The starting design is a 72-residue minibinder that lays two helices against a bacterial enzyme, [ribosomal protein bS18]-alanine N-acetyltransferase. Nothing here was measured: the structures and binding effects are all computed predictions.

Target: MGEEISIRLMDIGDIDGVMAVEEDCFPVPWSRGAFVNELQANQFAYYLVAEAGERIIGYCGVWVIIDEAHITNIAVHSDFRRKGIGEALLTAGLELARTFGAKKLTLEVRVSNKAAQRMYEKHGFERGGVRKRYYTDNQEDAQIMWVMME

Starting design: MTREEKIAELEEQLKAATDEARDLHHKFSFFERATSSARSRAEAEADTNRKMGVLLGKMGRLIKEIRRLRAQ

This is the structural model for those sequences.
Amino acid sequence: MGEEISIRLMDIGDIDGVMAVEEDCFPVPWSRGAFVNELQANQFAYYLVAEAGERIIGYCGVWVIIDEAHITNIAVHSDFRRKGIGEALLTAGLELARTFGAKKLTLEVRVSNKAAQRMYEKHGFERGGVRKRYYTDNQEDAQIMWVMME
Amino acid sequence: MTREEKIAELEEQLKAATDEARDLHHKFSFFERATSSARSRAEAEADTNRKMGVLLGKMGRLIKEIRRLRAQ
């Protein structure tokens, strides 16, 4: 009966666990207050967490605005990568967006992150434009990717 | 101006506000510029939160008006 992975809506009580993922994943993490503000003050945002047991091991942010959605971030703690958790978060984010009426979803991904790009293409995403020097840590371009939902 | 033309204008404004909010949300994470003090980062965060609040409010009002016009 190993640890089960579950995905659910984020709430305020999850933020300490989310901060652990954020600090693991990003050289310039969001503050705790920024996450609180996003959950409480952004009427368009829906955040998901991935749990292994009681541990938060990943999260996904989704904005839904009328019929368009945007994934703001997908993050998985480095200890749990390459176990399908990012894909599970993506799938749950797509379902959430569809449930709230989105017809199209967009995201950004590093041009160097070919594994993530292939995963997105597997889920029907197509390449759009490129945002130059979007990632400030190394000035890397972002590939915009999008998918139409039915 | 027709109802459809007014809706299109509001949708254009909503797209512009949404794009600005997405850019602001993304740029928030880059305030780790060299030489920035903890105080300066805190001030930038507060300013960003204030600007985001204004944009989100504008987006909400635009969406409400678009929905109102479409229901006529």
């Amino acid at each position: 009966m190993g640890e089960e992975i579950s995905i659910r809506l984020m709430d305020i009580g999850d933020i300490d666990g989310v901060m652990a993922v954020e600090e693991d994943c990003f050289p310039v993490p969001w503050s705790r207050g920024a996450f609180v503000n996003e959950l409480q003050a952004n009427q368009f945002a829906y955040y998901l967490v991935a749990e292994a047991g009681e541990r938060i091991i990943g999260y996904c942010g989704v904005w839904v605005i009328i019929d368009e959605a945007h994934i703001t971030n997908i993050a998985v703690h480095s200890d749990f990568r390459r176990k399908g958790i990012g894909e599970a978060l993506l799938t749950a984010g797509l379902e959430l967006a569809r449930t709230f009426g989105a017809k199209k979803l967009t995201l950004e991904v590093r041009v160097s992150n070919k594994a993530a790009q292939r995963m997105y293409e597997k889920h029907g995403f197509e390449r759009g434009g490129v945002r130059k020097r979007y990632y400030t840590d190394n000035q890397e371009d972002a590939q915009i990717m999008w998918v139409m939902m039915e | 101006m027709t109802r459809e033309e007014k809706i299109a204008e509001l949708e254009e404004q909503l797209k512009a506000a949404t794009d600005e909010a997405r850019d602001l949300h993304h740029k928030f994470s880059f305030f780790e510029r060299a030489t920035s003090s903890a105080r300066s980062r805190a001030e930038a965060e507060a300013d960003t939160n204030r600007k985001m609040g204004v944009l989100l409010g504008k987006m909400g009002r635009l969406i409400k008006e678009i929905r109102r016009l479409r229901a006529q």

The binder's first helix runs across the target's Ile65, Trp63 and Trp30 and reaches a loop at target Tyr134. Its second helix covers the target's Phe44 and Ile66 at one end and hydrogen-bonds to target Ser31 near the other. Each mutant is made from, and compared with, the working design, meaning the best one so far.

Q: Binder Glu45, on the second helix, hydrogen-bonds to target Ser31. What does E45I do?

A: It gives a predicted loss, and the binder can no longer be placed reliably. Isoleucine has no polar group to offer the serine, which may be why.

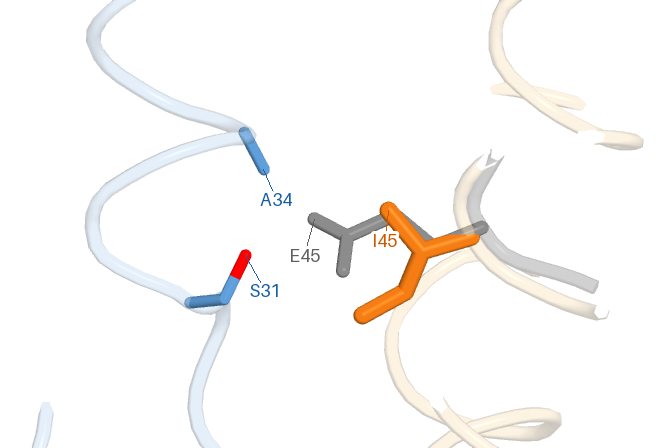
E45I, with the old side chain in gray, the new one in orange, and target Ser31 and Ala34 in blue. Throughout, dashed lines are the polar contacts of just the one model drawn; only those that persist from model to model count as bonds in the text.

Q: On the first helix, binder His25 rests against target Trp30, Trp63 and Thr72 and hydrogen-bonds to target Glu38. How does H25N fare?

A: Predicted binding is about unchanged, so the working design stays. Asparagine still meets both tryptophans, and binder Arg33 picks up target Val28. The bond to Glu38 appears dispensable.

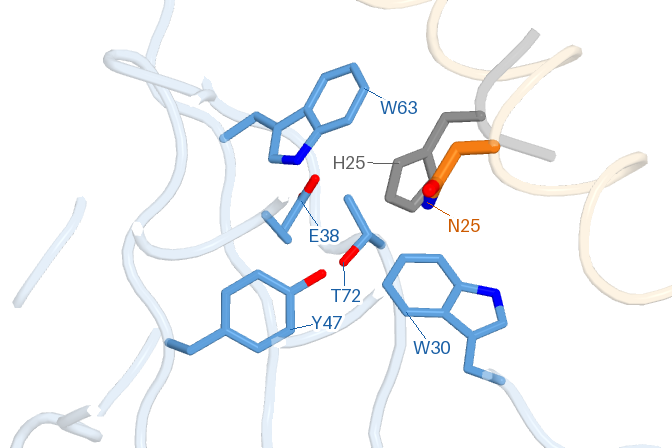
H25N among target Trp30, Glu38, Tyr47, Trp63 and Thr72.

Q: E45F puts an aromatic ring where the binder's glutamate bonds to target Ser31. What follows?

A: A predicted loss, with no dependable binding pose. Two differently shaped hydrophobic residues now do poorly here, suggesting that polarity is what counts.

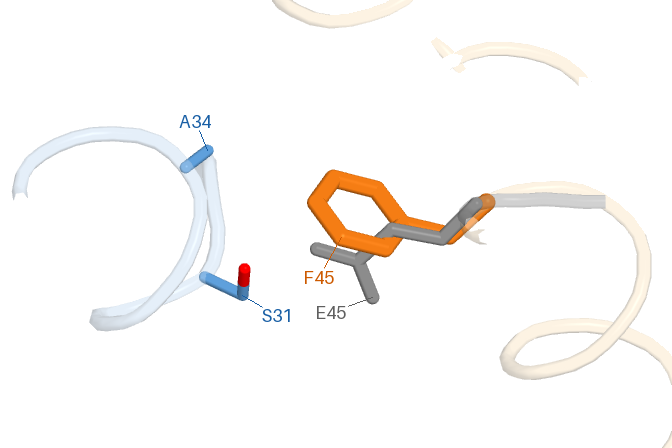
E45F beside target Ser31 and Ala34.

Q: Binder Met59, on the second helix, lies against target Phe44 and Ile65. What about M59V?

A: This mutant shows a predicted loss, and its placement is uncertain. Valine is hydrophobic too, but it is short and branched near the backbone, so it may both miss the patch and suit the helix less well.

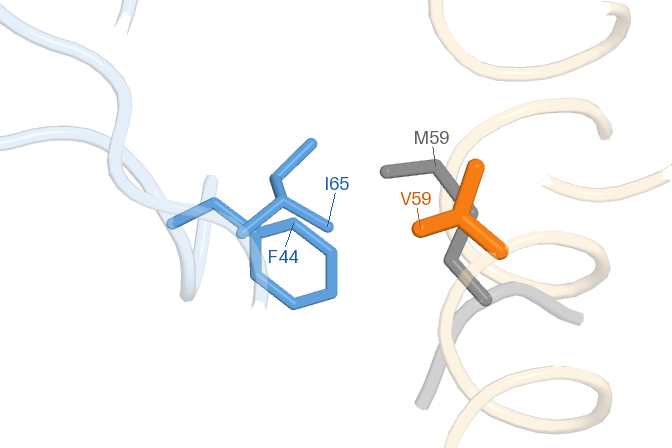
M59V with target Phe44 and Ile65.

Q: Binder Arg22 touches target Trp63 and His70 and forms a salt bridge with target Glu108. Binder Phe30 has no consistent partner, while Met59 covers target Phe44 and Ile65. What happens with R22H/F30H/M59E?

A: The predicted loss is large, and no trustworthy pose emerges. A charge at position 59, facing hydrophobic residues, is a plausible cause, but the three mutations cannot be separated.

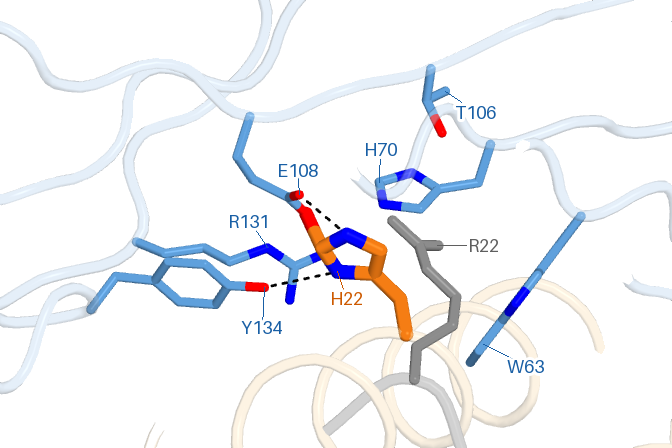
R22H near target Trp63, His70, Glu108 and Arg131.

Q: Binder His26, on the first helix, leans on target Tyr134 and hydrogen-bonds to its backbone. How does H26I compare?

A: It comes out as a predicted loss, without a reliable placement. Isoleucine cannot make that hydrogen bond, which probably helps tie the helix to this loop.

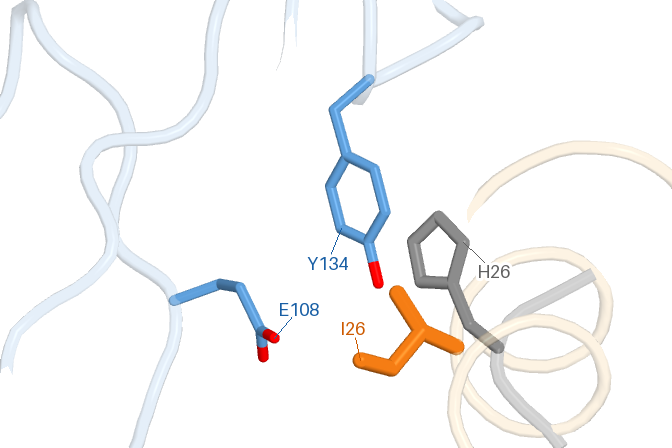
H26I with target Glu108 and Tyr134.

Q: One turn along, binder Phe30 makes no lasting contact with the target. What is the effect of F30Q?

A: A large predicted gain makes this the working design. Gln30 sits against target Thr136 and hydrogen-bonds to both its side chain and its backbone. The binder shifts, bringing its Ser29 and Glu32 onto target Trp30 while its Asp23 gives up a salt bridge with target Arg131. An amide seems to suit this polar loop as a phenyl ring cannot.

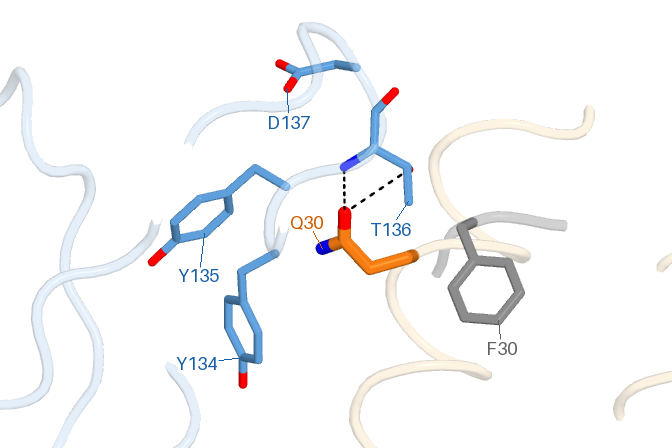
F30Q beside target Tyr134, Tyr135, Thr136 and Asp137.

Q: With Gln30 in place, binder Met59 still contacts target Phe44 and Ile65. What does M59F bring?

A: A large predicted loss. The ring keeps those partners and adds target Ile66, but the first helix pays: binder Leu14 leaves target Ile65, binder Ala21 leaves target Trp63, and binder Arg22 loses its hydrogen bond to target His70. Rigid bulk may pry that helix away, whereas methionine can bend to fit.

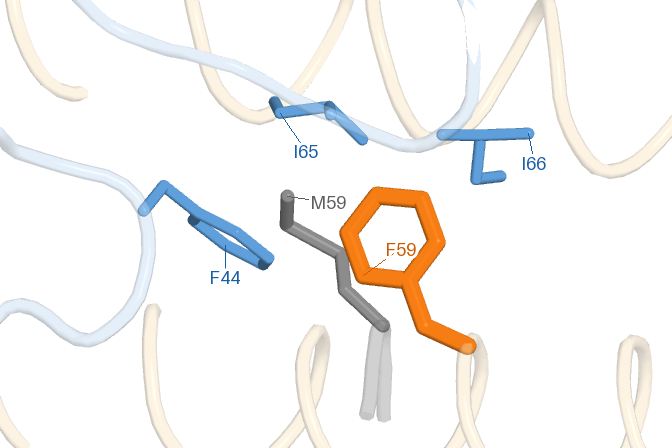
M59F with target Phe44, Ile65 and Ile66.

Q: On the second helix, binder Asn49 hydrogen-bonds to target Asn37, binder Gly60 grazes target Phe44, and binder Ile66 meets the target's own Ile66. How does N49Y/G60W/I66M do?

A: It suffers a large predicted loss and cannot be positioned with confidence. Tryptophan may not fit where glycine sat, though this mutant does not isolate any one mutation.

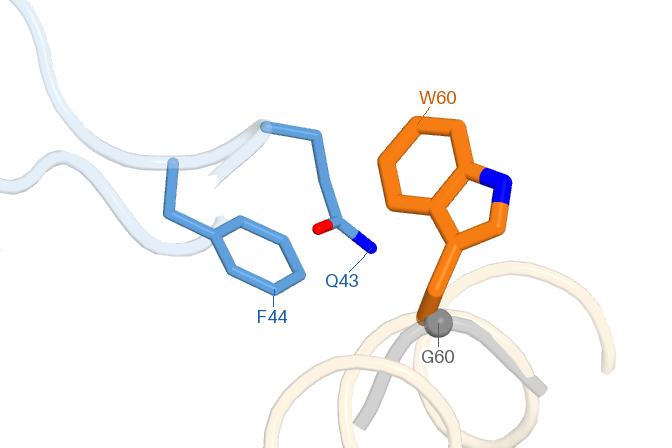
G60W, with the mutant laid onto the earlier design's pose, near target Gln43 and Phe44.

Q: Binder Arg33, on the first helix, now forms a salt bridge with target Glu22, hydrogen-bonds to target Tyr59 and lies along target Phe26 and Trp30. What comes of R33H?

A: The result is a large predicted loss. His33 only brushes target Val28, and binder Glu32 and Arg41 lose contacts with the same loop. Histidine probably lacks both the reach and the steady positive charge this site favors.

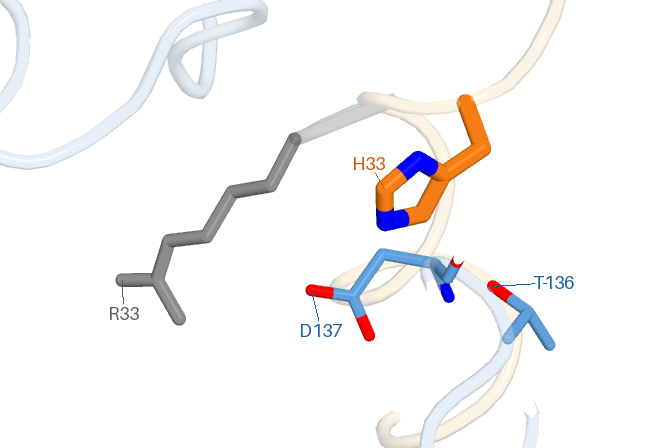
R33H, with the old binder laid onto the new pose, and target Thr136 and Asp137.

Q: Binder Arg41, early in the second helix, hydrogen-bonds to the backbone of target Pro29. Does R41V change anything?

A: Yes, it brings a large predicted loss. Valine finds no stable partner, and binder His26 and Arg33 lose hydrogen bonds to target Tyr134 and Tyr59, respectively. Arg41 may steady this whole end of the interface.

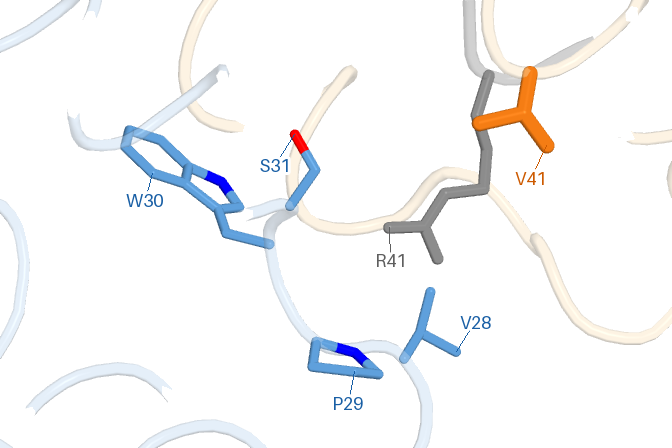
R41V beside target Val28, Pro29, Trp30 and Ser31.

Q: Binder His25 still sits among target Trp30, Trp63, Thr72 and Glu38. Where does H25P leave the design?

A: With a large predicted loss. Of those partners proline keeps only Trp30, the pose moves, and binder His26 loses its hydrogen bonds to target Tyr134. Proline lacks a backbone amide hydrogen and likely distorts the helix.

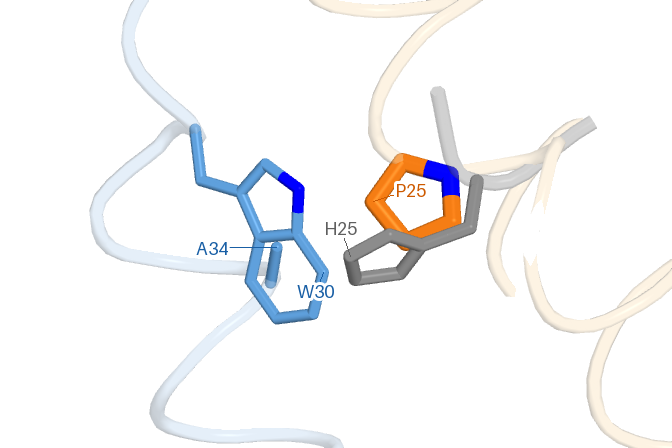
H25P, with the old binder laid onto the new pose, near target Trp30 and Ala34.

Q: Binder Arg22 lies on target Trp63 and His70, bonds to the target's His70, Thr106 and Glu108, and sits close to target Arg131. What does R22L do?

A: It yields a predicted gain and is carried forward. Leucine keeps the packing against Trp63 and His70 while dropping the polar bonds. Relief from repulsion by Arg131, with the packing preserved, may outweigh the lost salt bridge.

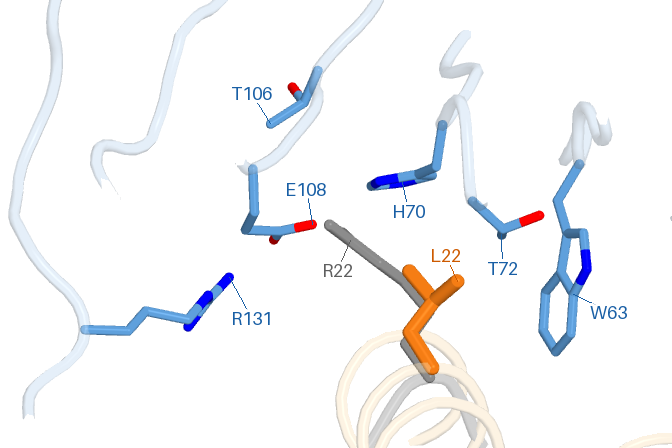
R22L among target Trp63, His70, Thr106, Glu108 and Arg131.

Q: Binder Glu32 touches target Trp30 and bonds to the backbone of target Ser31. Binder Arg61 has no regular partner, and binder Ile63 rests on target Phe44 and Ile66. How does E32M/R61A/I63V fare?

A: There is a predicted gain, and all three mutations enter the working design. Met32 skims the target loop from Val28 to Ser31, Ala61 has no steady contact, and Val63 keeps isoleucine's partners. Binder Arg70 gains a salt bridge with target Asp67, although binder Glu11 brings a like charge near that aspartate. These contacts do not reveal which mutation helps.

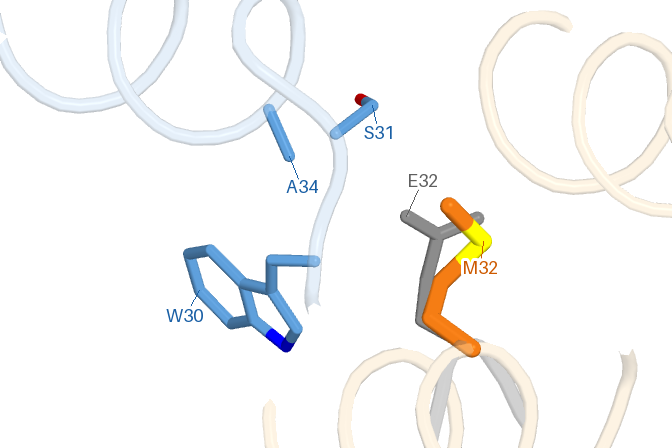
E32M with target Trp30, Ser31 and Ala34.

Q: Binder Val63 now contacts target Phe44 and Ile66. What about V63L?

A: The mutation gives a predicted loss. Leucine holds Ile66 but loses Phe44, and both the salt bridge to target Asp67 and binder Leu56's backbone hydrogen bond to target Gln43 disappear. Valine and isoleucine both branch next to the backbone, a shape that may fit better here.

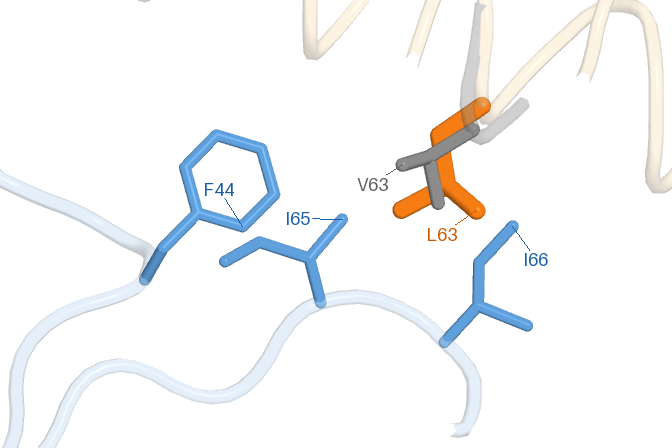
V63L beside target Phe44, Ile65 and Ile66.

Q: Binder Asn49 hydrogen-bonds to target Asn37. What does N49Y do on its own?

A: Predicted binding holds about level, and the mutation is not kept. Tyrosine lies against Asn37 and bonds to the backbone of target Gly33 and Ala34, apparently an even trade. This points to G60W or I66M in the earlier triple mutant, though the background has since changed.

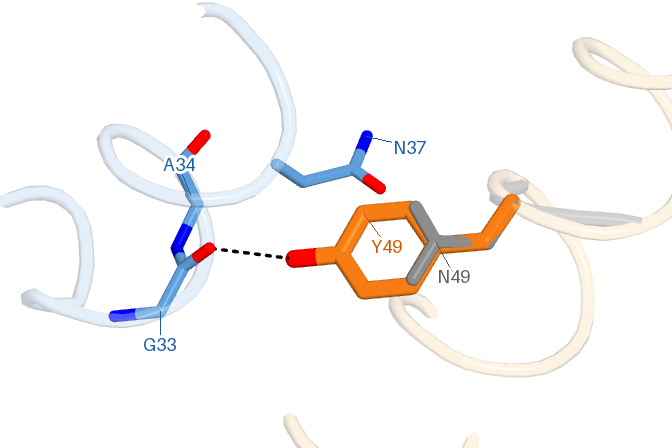
N49Y with target Gly33, Ala34 and Asn37.

Q: In the working design, binder His25 nestles against target Trp30, Trp63 and Thr72. How does H25F compare?

A: There is no clear predicted change, so histidine stays. Phenylalanine keeps those partners and adds target Glu38, while binder Gln30 gains a bond to the backbone of target Tyr134. As with asparagine, touching both tryptophans from an intact helix seems to be enough.

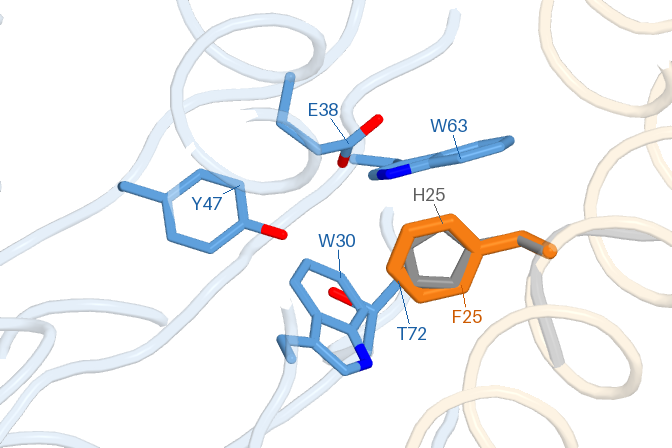
H25F among target Trp30, Glu38, Tyr47, Trp63 and Thr72.

The best design of the series carries R22L/F30Q/E32M/R61A/I63V. It shows a large predicted gain over the start, and its interface is modelled with confidence.

Final design: MTREEKIAELEEQLKAATDEALDLHHKFSQFMRATSSARSRAEAEADTNRKMGVLLGKMGALVKEIRRLRAQ

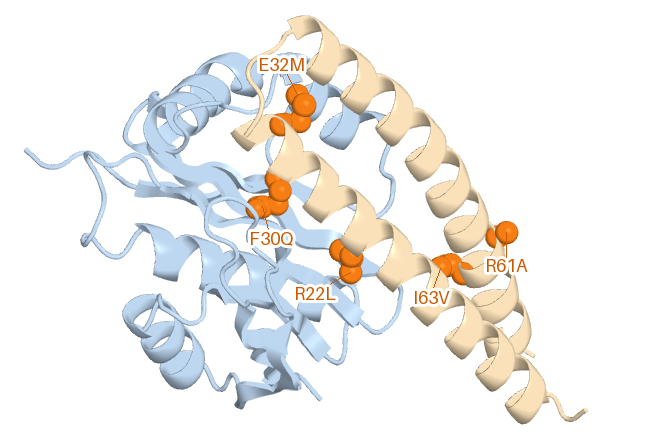
The final complex, with the target in pale blue, the binder in pale orange, and side chains that differ from the start as orange spheres.

Against this target, the predictions favor a binder with polar anchors at one end and closely fitted hydrophobic side chains at the other. The binder's anchors are His26 for target Tyr134, Gln30 for target Thr136, Arg33 for target Glu22 and its aromatic neighbors, Arg41 for the backbone of target Pro29, and Glu45 for target Ser31. For packing, the favored residues are an uncharged leucine at binder position 22 against target Trp63 and His70, a flexible methionine at 59 on target Phe44, and a compact branched residue such as valine at 63 against target Phe44 and Ile66.

Binder position 25 accepts histidine, asparagine or phenylalanine, and 49 accepts asparagine or tyrosine. The predictions argue against hydrophobic replacements for the anchors, histidine at 33, proline at 25, valine or phenylalanine at 59, and leucine at 63.